# A helical minibinder on the surface of ENY2

An arginine stands beside the nonpolar face of ENY2, with a phenylalanine, a valine and a lysine of the starting binder gathered around it. The target is the transcription and mRNA export factor ENY2 from Chlamydomonadales, and the binder is a 78-residue miniprotein that lays two helices against it. None of the binders described here has been made or assayed, and all structures and binding effects are predictions.

Target sequence: MSQSQKRGAADDIDELRLEDKIRHHLTSSGKREDLKELLAARLAACGWRDDIKQRCREYVARKGREAVTTEDIVRAVRPEGRARVPDSVKAELLAEIKKFILSI

Starting binder sequence: NDPGFEQLKFVLSVALKKNSAVDNGYQKKIDKLEAEAKKAGGKKRKKLEKQIKKLDKEQDEPANNARILTILIRAISS

A model of the two together, with the target as the first chain:
Amino acid sequence: MSQSQKRGAADDIDELRLEDKIRHHLTSSGKREDLKELLAARLAACGWRDDIKQRCREYVARKGREAVTTEDIVRAVRPEGRARVPDSVKAELLAEIKKFILSI
Amino acid sequence: NDPGFEQLKFVLSVALKKNSAVDNGYQKKIDKLEAEAKKAGGKKRKKLEKQIKKLDKEQDEPANNARILTILIRAISS
Repeated sequence: MSQSQKRGAADDIDELRLEDKIRHHLTSSGKREDLKELLAARLAACGWRDDIKQRCREYVARKGREAVTTEDIVRAVRPEGRARVPDSVKAELLAEIKKFILSI
Repeated sequence: NDPGFEQLKFVLSVALKKNSAVDNGYQKKIDKLEAEAKKAGGKKRKKLEKQIKKLDKEQDEPANNARILTILIRAISS
């Protein structure tokens, strides 16, 4: 049967145990910082940050500085920012996470 | 608070949405083929069941990725 998404109490307990293990090891290993640094380097290398900055500037220019809050900018730019994250960056981050999970 | 961790959560959520969409796409195909297989008999049912089995195996990767990403996002968000 192809309903692989069914969940029981045992699956919920296993997820809680994994979540706690991840939280503990992220704290103790410096991996949280490692993942942060990896992401920042890859986004900088692909020009993503500059693209997002340009989109924010364009939004403020259209709306006028006095009519715009920080939350307005984030709400307007977030969907475009999501679309522009390269697949390779997402895949690399996921691969590092899988490696980390196997090591703990 | 930490902009680097907010950026990490953001990109993880993008990866989660992508993997969930792929997983859901497989599930829709599987559901349709299962409904057809219930109506079919003989060779047609066996062909449909083989297709379902192949799609179910292909679904494993995006489904597992979505599970991992969901758990990690919760772990870093608390």

Each design is built from the running best, initially this starting binder, and compared with it.

## The middle of the first helix

The first design changes binder Val11 to Ala and Asn24 to His. Val11 rests against target Leu39 and Val85, while Asn24 has no steady partner. Predicted affinity falls sharply, and the starting binder is kept. The variant cannot be placed on the target with confidence. Alanine may be too small to fill the valine's nonpolar site, although the two mutations are not separated.

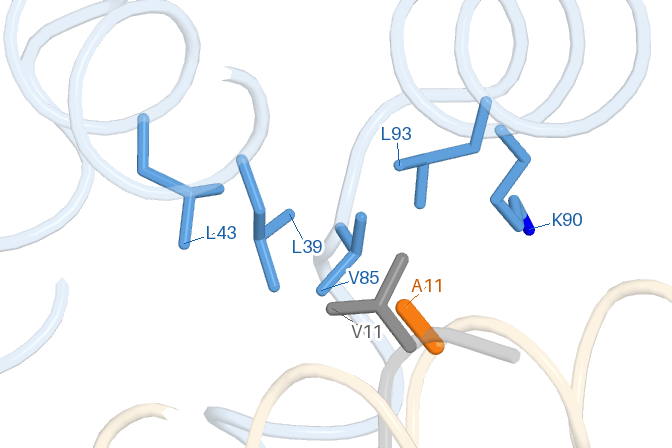
Binder Val11 to Ala, with the old side chain in gray, the new one in orange, and target Leu39, Leu43, Val85, Lys90 and Leu93 in blue. Only one of the repeated predictions is pictured each time, with dashes for its possible hydrogen bonds; the discussion ignores those that don't recur across predictions.

The next design changes binder Lys17 to Glu and Ile30 to Leu. Lys17 holds its positive charge close to target Arg82, and Ile30 makes no lasting contact. Together the mutations are predicted to strengthen binding, and both are carried forward. Glu17 forms a salt bridge with Arg82, which also gains a hydrogen bond from binder Ser13. Since Leu30 finds no steady partner, the likely cause is the exchange of repulsion for attraction.

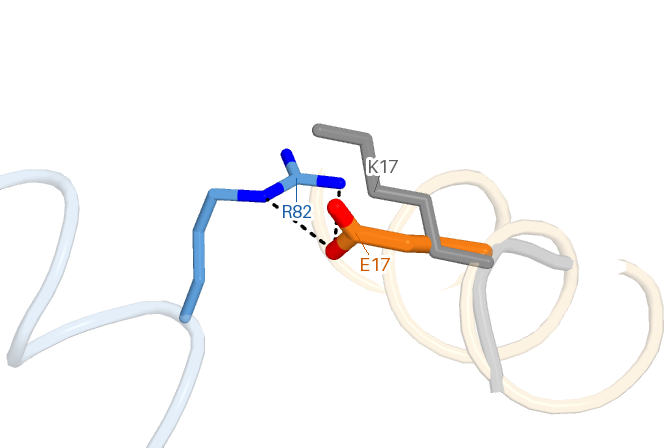
Binder Lys17 to Glu beside target Arg82.

## The second helix and its neighbors

Binder Leu72, which lies against target Ile97, is changed to Phe on its own. This mutation strengthens the modelled interaction and joins the running best. The ring keeps Ile97 and also reaches target Ile22, Leu26, Leu35 and Phe100, though binder Ile68 loses touch with target Ile101. The hydrophobic pocket appears to have more room than leucine can fill.

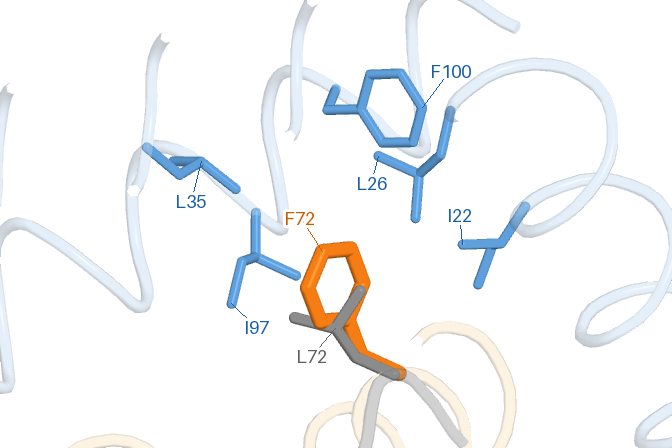
Binder Leu72 to Phe among target Ile22, Leu26, Leu35, Ile97 and Phe100.

Binder Asp2 to Asn is paired with Ile71 to Met. Asp2 forms a salt bridge with target Lys36 near the like-charged Glu33, and Ile71 sits against target Glu15, Leu18 and Glu19. Following these mutations, predicted binding is reduced, and neither is kept. Asn2 has no stable contact, and Met71 gives up Glu19. Binder Arg74 trades its salt bridge with Glu15 for a backbone hydrogen bond to target Arg23. Lost charge pairing, poorer packing or both could be responsible.

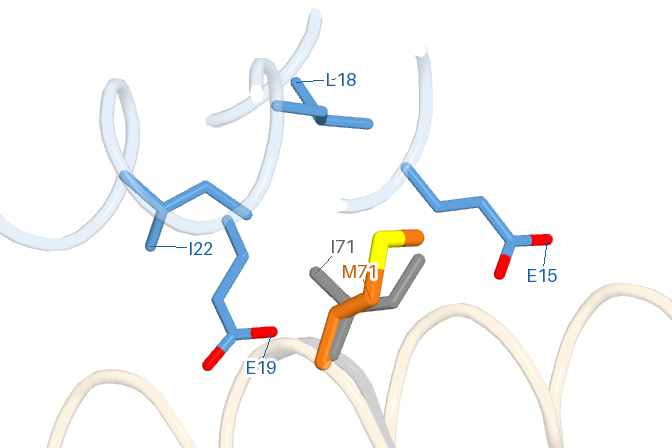
Binder Ile71 to Met with target Glu15, Leu18, Glu19 and Ile22.

Another design combines binder Ser13 to Glu, Asn65 to Met and Phe72 to Met. Ser13 hydrogen-bonds to target Arg82, Asn65 touches target Leu94 and hydrogen-bonds to Lys98, and Phe72 occupies the hydrophobic pocket. In computed binding, the variant falls far short of the running best. Glu13 pairs with target Arg78, Met65 lies against Leu94 and Lys98 without the hydrogen bond, and Met72 misses target Leu35 and Phe100. Other contacts come and go, including a new salt bridge from binder Glu61 to Lys98. An underfilled pocket is a plausible cause, but the other mutations may contribute.

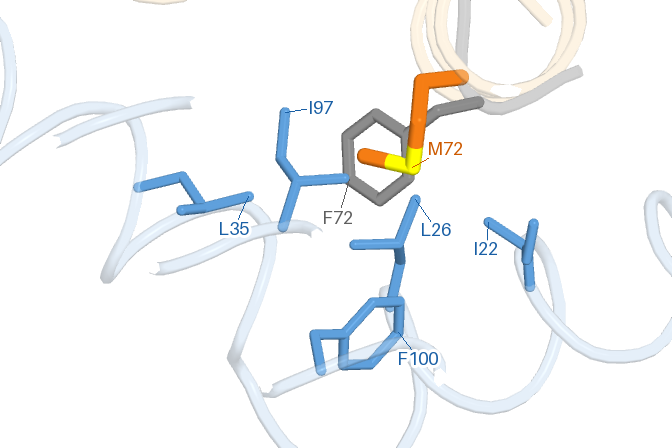
Binder Phe72 to Met among target Ile22, Leu26, Leu35, Ile97 and Phe100.

## The basic rim

On the first helix, binder Phe5 to Leu comes with Phe10 to Asp and Lys18 to Glu. Phe5 leans on target Arg32, and Phe10 covers target Trp48, Gly81 and Arg82. Lys18 pairs with target Asp87 but lies near Lys90. Predicted affinity goes up, and all three mutations are carried forward.

Leu5 keeps the Arg32 contact. Asp10 exchanges aromatic packing for salt bridges with target Arg78 and Arg82, while binder Ser13 loses a hydrogen bond to the latter. Glu18 reverses the lysine's situation, pairing with Lys90 while sitting near Asp87. Acidic side chains seem to suit this mostly basic rim, though no single mutation can be credited.

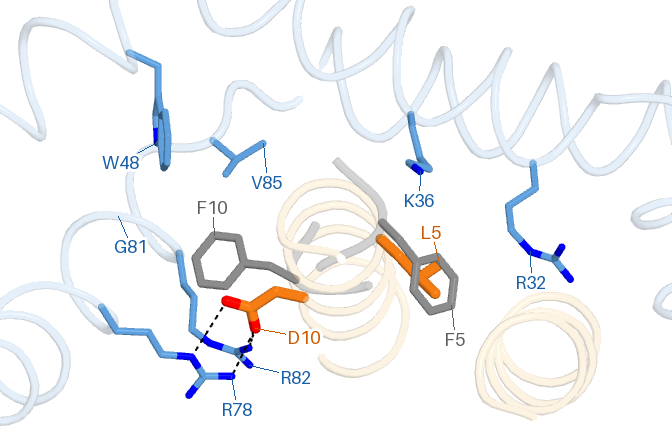
Binder Phe10 to Asp and Phe5 to Leu, with target residues including Arg32, Trp48, Arg78 and Arg82.

Binder Asn65 to Ser shortens the residue that touches target Leu94 and hydrogen-bonds to Lys98. The mutation is predicted to leave binding about as it is, and Asn65 stays. Serine keeps the hydrogen bond but no longer reaches Leu94, which suggests that this bit of packing contributes little.

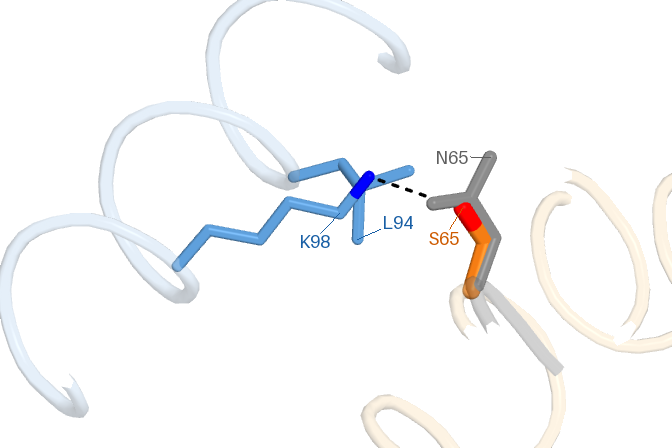
Binder Asn65 to Ser beside target Leu94 and Lys98.

## The nonpolar face and its outskirts

The next design changes binder Leu8 to Asp, Val11 to Tyr and Leu30 to Tyr. Leu8 nestles among target Leu35, Lys36, Leu39 and Leu93, Val11 meets target Leu39 and Val85, and Leu30 only grazes target Ser2. The combination greatly weakens the modelled interaction and is set aside. No reliable bound arrangement emerges. A charge among leucines and a bulky ring in a valine's space are both plausible causes.

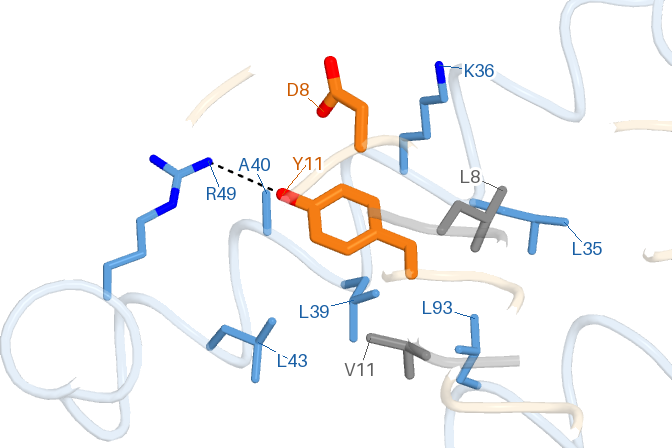
Binder Val11 to Tyr and Leu8 to Asp, with target residues including Leu35, Lys36, Leu39, Leu43 and Leu93.

Binder Asp56, which just brushes target Ser2, is changed to His. Following this mutation, predicted binding is essentially unaltered, and Asp56 is retained. The histidine has no steady partner, so the position probably lies outside the working interface.

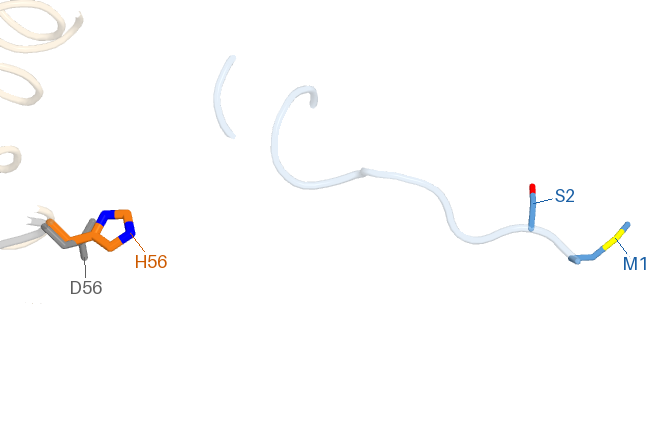
Binder Asp56 to His with target Met1 and Ser2.

Binder Leu16 to Ala, Asp23 to Ser and Ile68 to Thr come together. Of the old residues, only Ile68 has a regular contact, against target Lys98. The variant's computed binding roughly parallels that of the running best, which stays in place. Ala16 and Ser23 make no steady contact, and Thr68 only skims target Ile97 and Ile101. The isoleucine's packing appears dispensable in this setting.

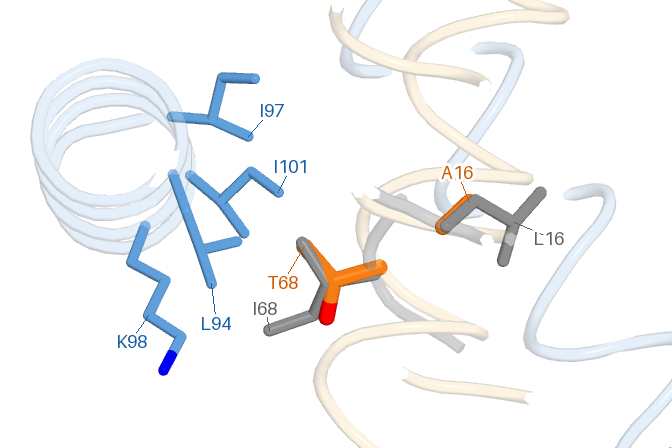
Binder Ile68 to Thr and Leu16 to Ala, with target Leu94, Ile97, Lys98 and Ile101.

A further design changes binder Leu12 to Lys, Glu17 to Asp and Asp60 to Lys. Leu12 lies on target Leu93 and Ile97, Glu17 pairs with target Arg82, and Asp60 hydrogen-bonds to target Gln3. Predicted affinity drops steeply, and none of the mutations is kept. The variant's placement is too uncertain to assign contacts. Burying a lysine against nonpolar residues may be the main cost, but the shorter acid at 17 and the reversed charge at 60 cannot be excluded.

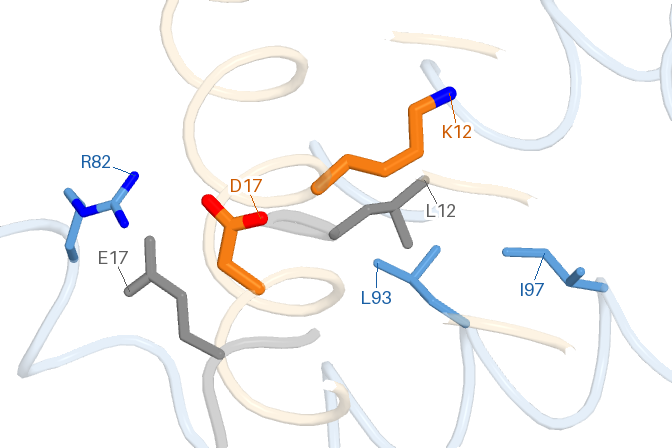
Binder Leu12 to Lys and Glu17 to Asp, overlaid on the earlier design's pose, with target Arg82, Leu93 and Ile97.

Binder Gln27 to Ile is paired with Ser78 to Asp. Gln27 hydrogen-bonds to target Ser2 and Ser4, while Ser78 touches and hydrogen-bonds to target Arg23. These mutations are expected to leave binding much as it is, and they are not carried forward. Ile27 rests on target Gln3, Asp78 has no lasting contact, and binder Arg67 settles against target Glu15. The lost hydrogen bonds involve chain ends, where mobility and water probably limit their value.

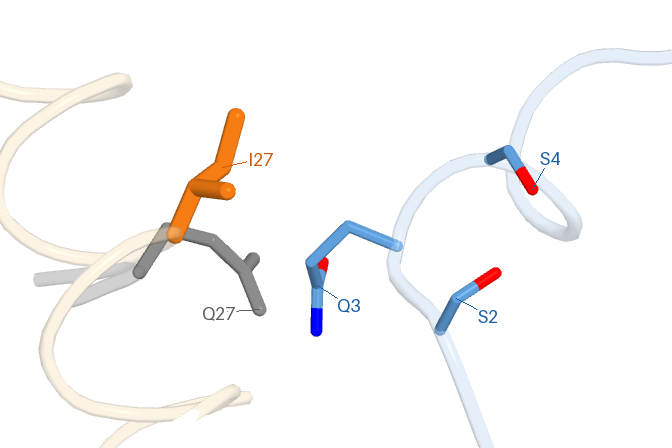
Binder Gln27 to Ile beside target Ser2, Gln3 and Ser4.

## The leucine contacts of both helices

Binder Leu8 to Asp now appears alone, at the site formed by target Leu35, Lys36, Leu39 and Leu93. It severely weakens the predicted interaction, so Leu8 stays. The binder shifts on the target, and Asp8 holds no steady contact. Binder Asp2 loses its salt bridge to Lys36, and binder Leu5 leaves target Arg32. Even with a lysine nearby, this site seems unable to repay the cost of stripping water from a carboxylate.

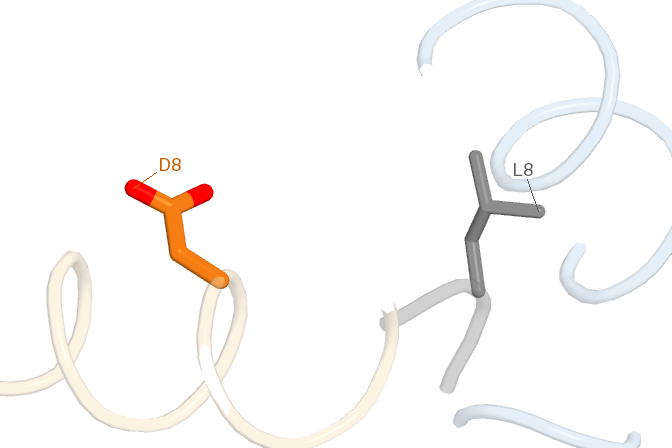
Binder Leu8 to Asp, with the old binder overlaid on the new pose and no target residue near enough to draw.

Binder Leu8 to Arg places the opposite charge in the same leucine cluster, alongside Asp23 to His at a binder position without steady contacts. Following these mutations, computed binding is greatly reduced, and both are dropped. Arg8 lies along target Lys36 and Leu39 but loses Leu35 and Leu93, and its charge sits close to that of Lys36. His23 finds no partner. Lost hydrophobic packing and added repulsion probably account for the result.

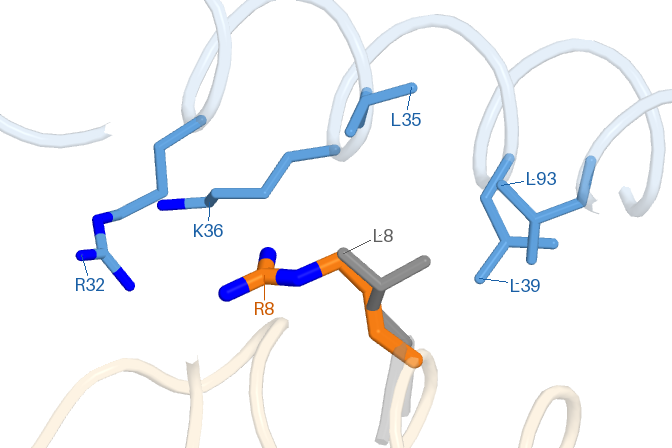
Binder Leu8 to Arg with target Arg32, Leu35, Lys36, Leu39 and Leu93.

Another design combines binder Glu18 to Leu, Arg67 to Tyr and Leu69 to Gln. Glu18 pairs with target Lys90, Arg67 pairs with target Glu15, and Leu69 rests on target Leu94. In predicted binding, the variant trails the running best by a wide margin. It yields no trustworthy complex. The mutations remove charged partners and make a nonpolar contact polar, and any of these changes could matter.

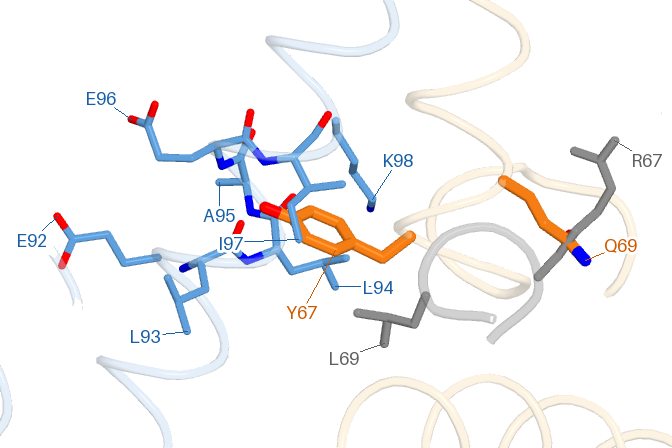
Binder Arg67 to Tyr and Leu69 to Gln, overlaid on the earlier design's pose, with target Glu92 through Lys98.

Binder Leu8 to Arg is also combined with Ile76 to Gln. Leu8 sits in its leucine cluster, whereas Ile76 makes only glancing contact with target Leu26 and Arg32. Predicted affinity goes far down, and the running best is unchanged. The variant has no dependable bound position. Arg8 is the likelier cause, since every design with a charge there fares poorly, though Gln76 is never examined alone.

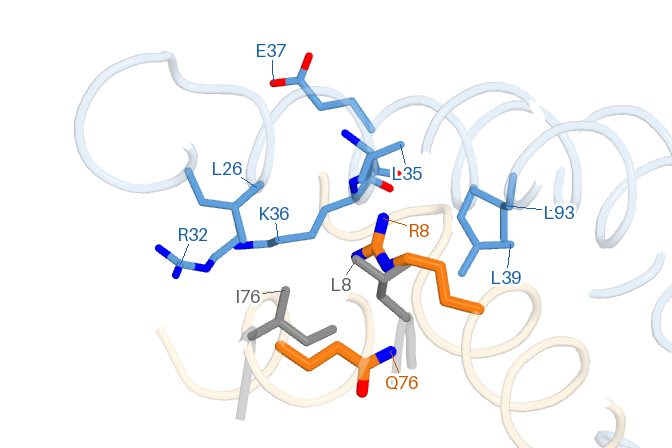
Binder Leu8 to Arg and Ile76 to Gln, overlaid on the earlier design's pose, with target residues including Leu26, Arg32, Leu35, Lys36, Leu39 and Leu93.

## The interface as a whole

The best design overall carries Phe5 to Leu, Phe10 to Asp, Lys17 to Glu, Lys18 to Glu, Ile30 to Leu and Leu72 to Phe. Its complex is modelled with confidence, and its predicted binding is far better than that of the starting binder.

Final binder sequence: NDPGLEQLKDVLSVALEENSAVDNGYQKKLDKLEAEAKKAGGKKRKKLEKQIKKLDKEQDEPANNARILTIFIRAISS

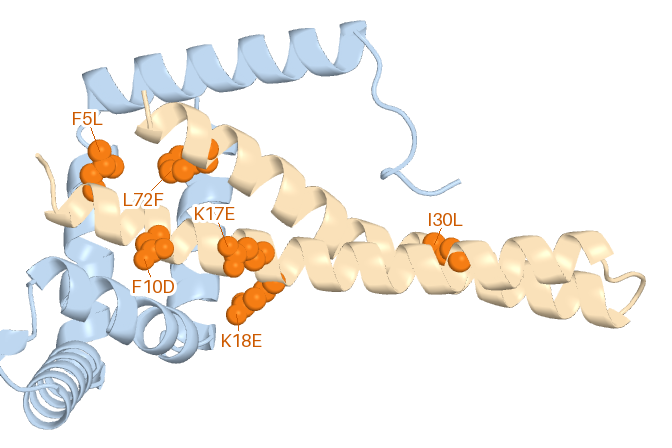
The whole final complex, with the target in pale blue, the binder in pale orange, and side chains that differ from the start as orange spheres.

The predictions favor a hydrophobic center shared between the binder's helices. Binder Leu8 fits among target Leu35, Leu39 and Leu93, and phenylalanine at binder position 72 does better than leucine in the pocket lined by target Ile22, Leu26, Leu35, Ile97 and Phe100. Binder Val11, Leu12, Leu69 and Ile71 extend this surface and seem best kept aliphatic and near their present size, though the evidence comes from combined mutations.

Around that center, the predictions favor complementary charge, with acids at binder positions 10, 17 and 18 facing target Arg78, Arg82 and Lys90. The salt bridges from binder Asp2 to target Lys36 and from binder Arg67 to target Glu15 may also be worth keeping. Binder positions 16, 27, 56, 68 and 78 appear tolerant, and position 65 accepts either asparagine or serine. The clearest thing to avoid is a charge of either sign at binder position 8, followed, less certainly, by a charge at 12, a much smaller or larger side chain at 11, and a positive residue facing target Arg82.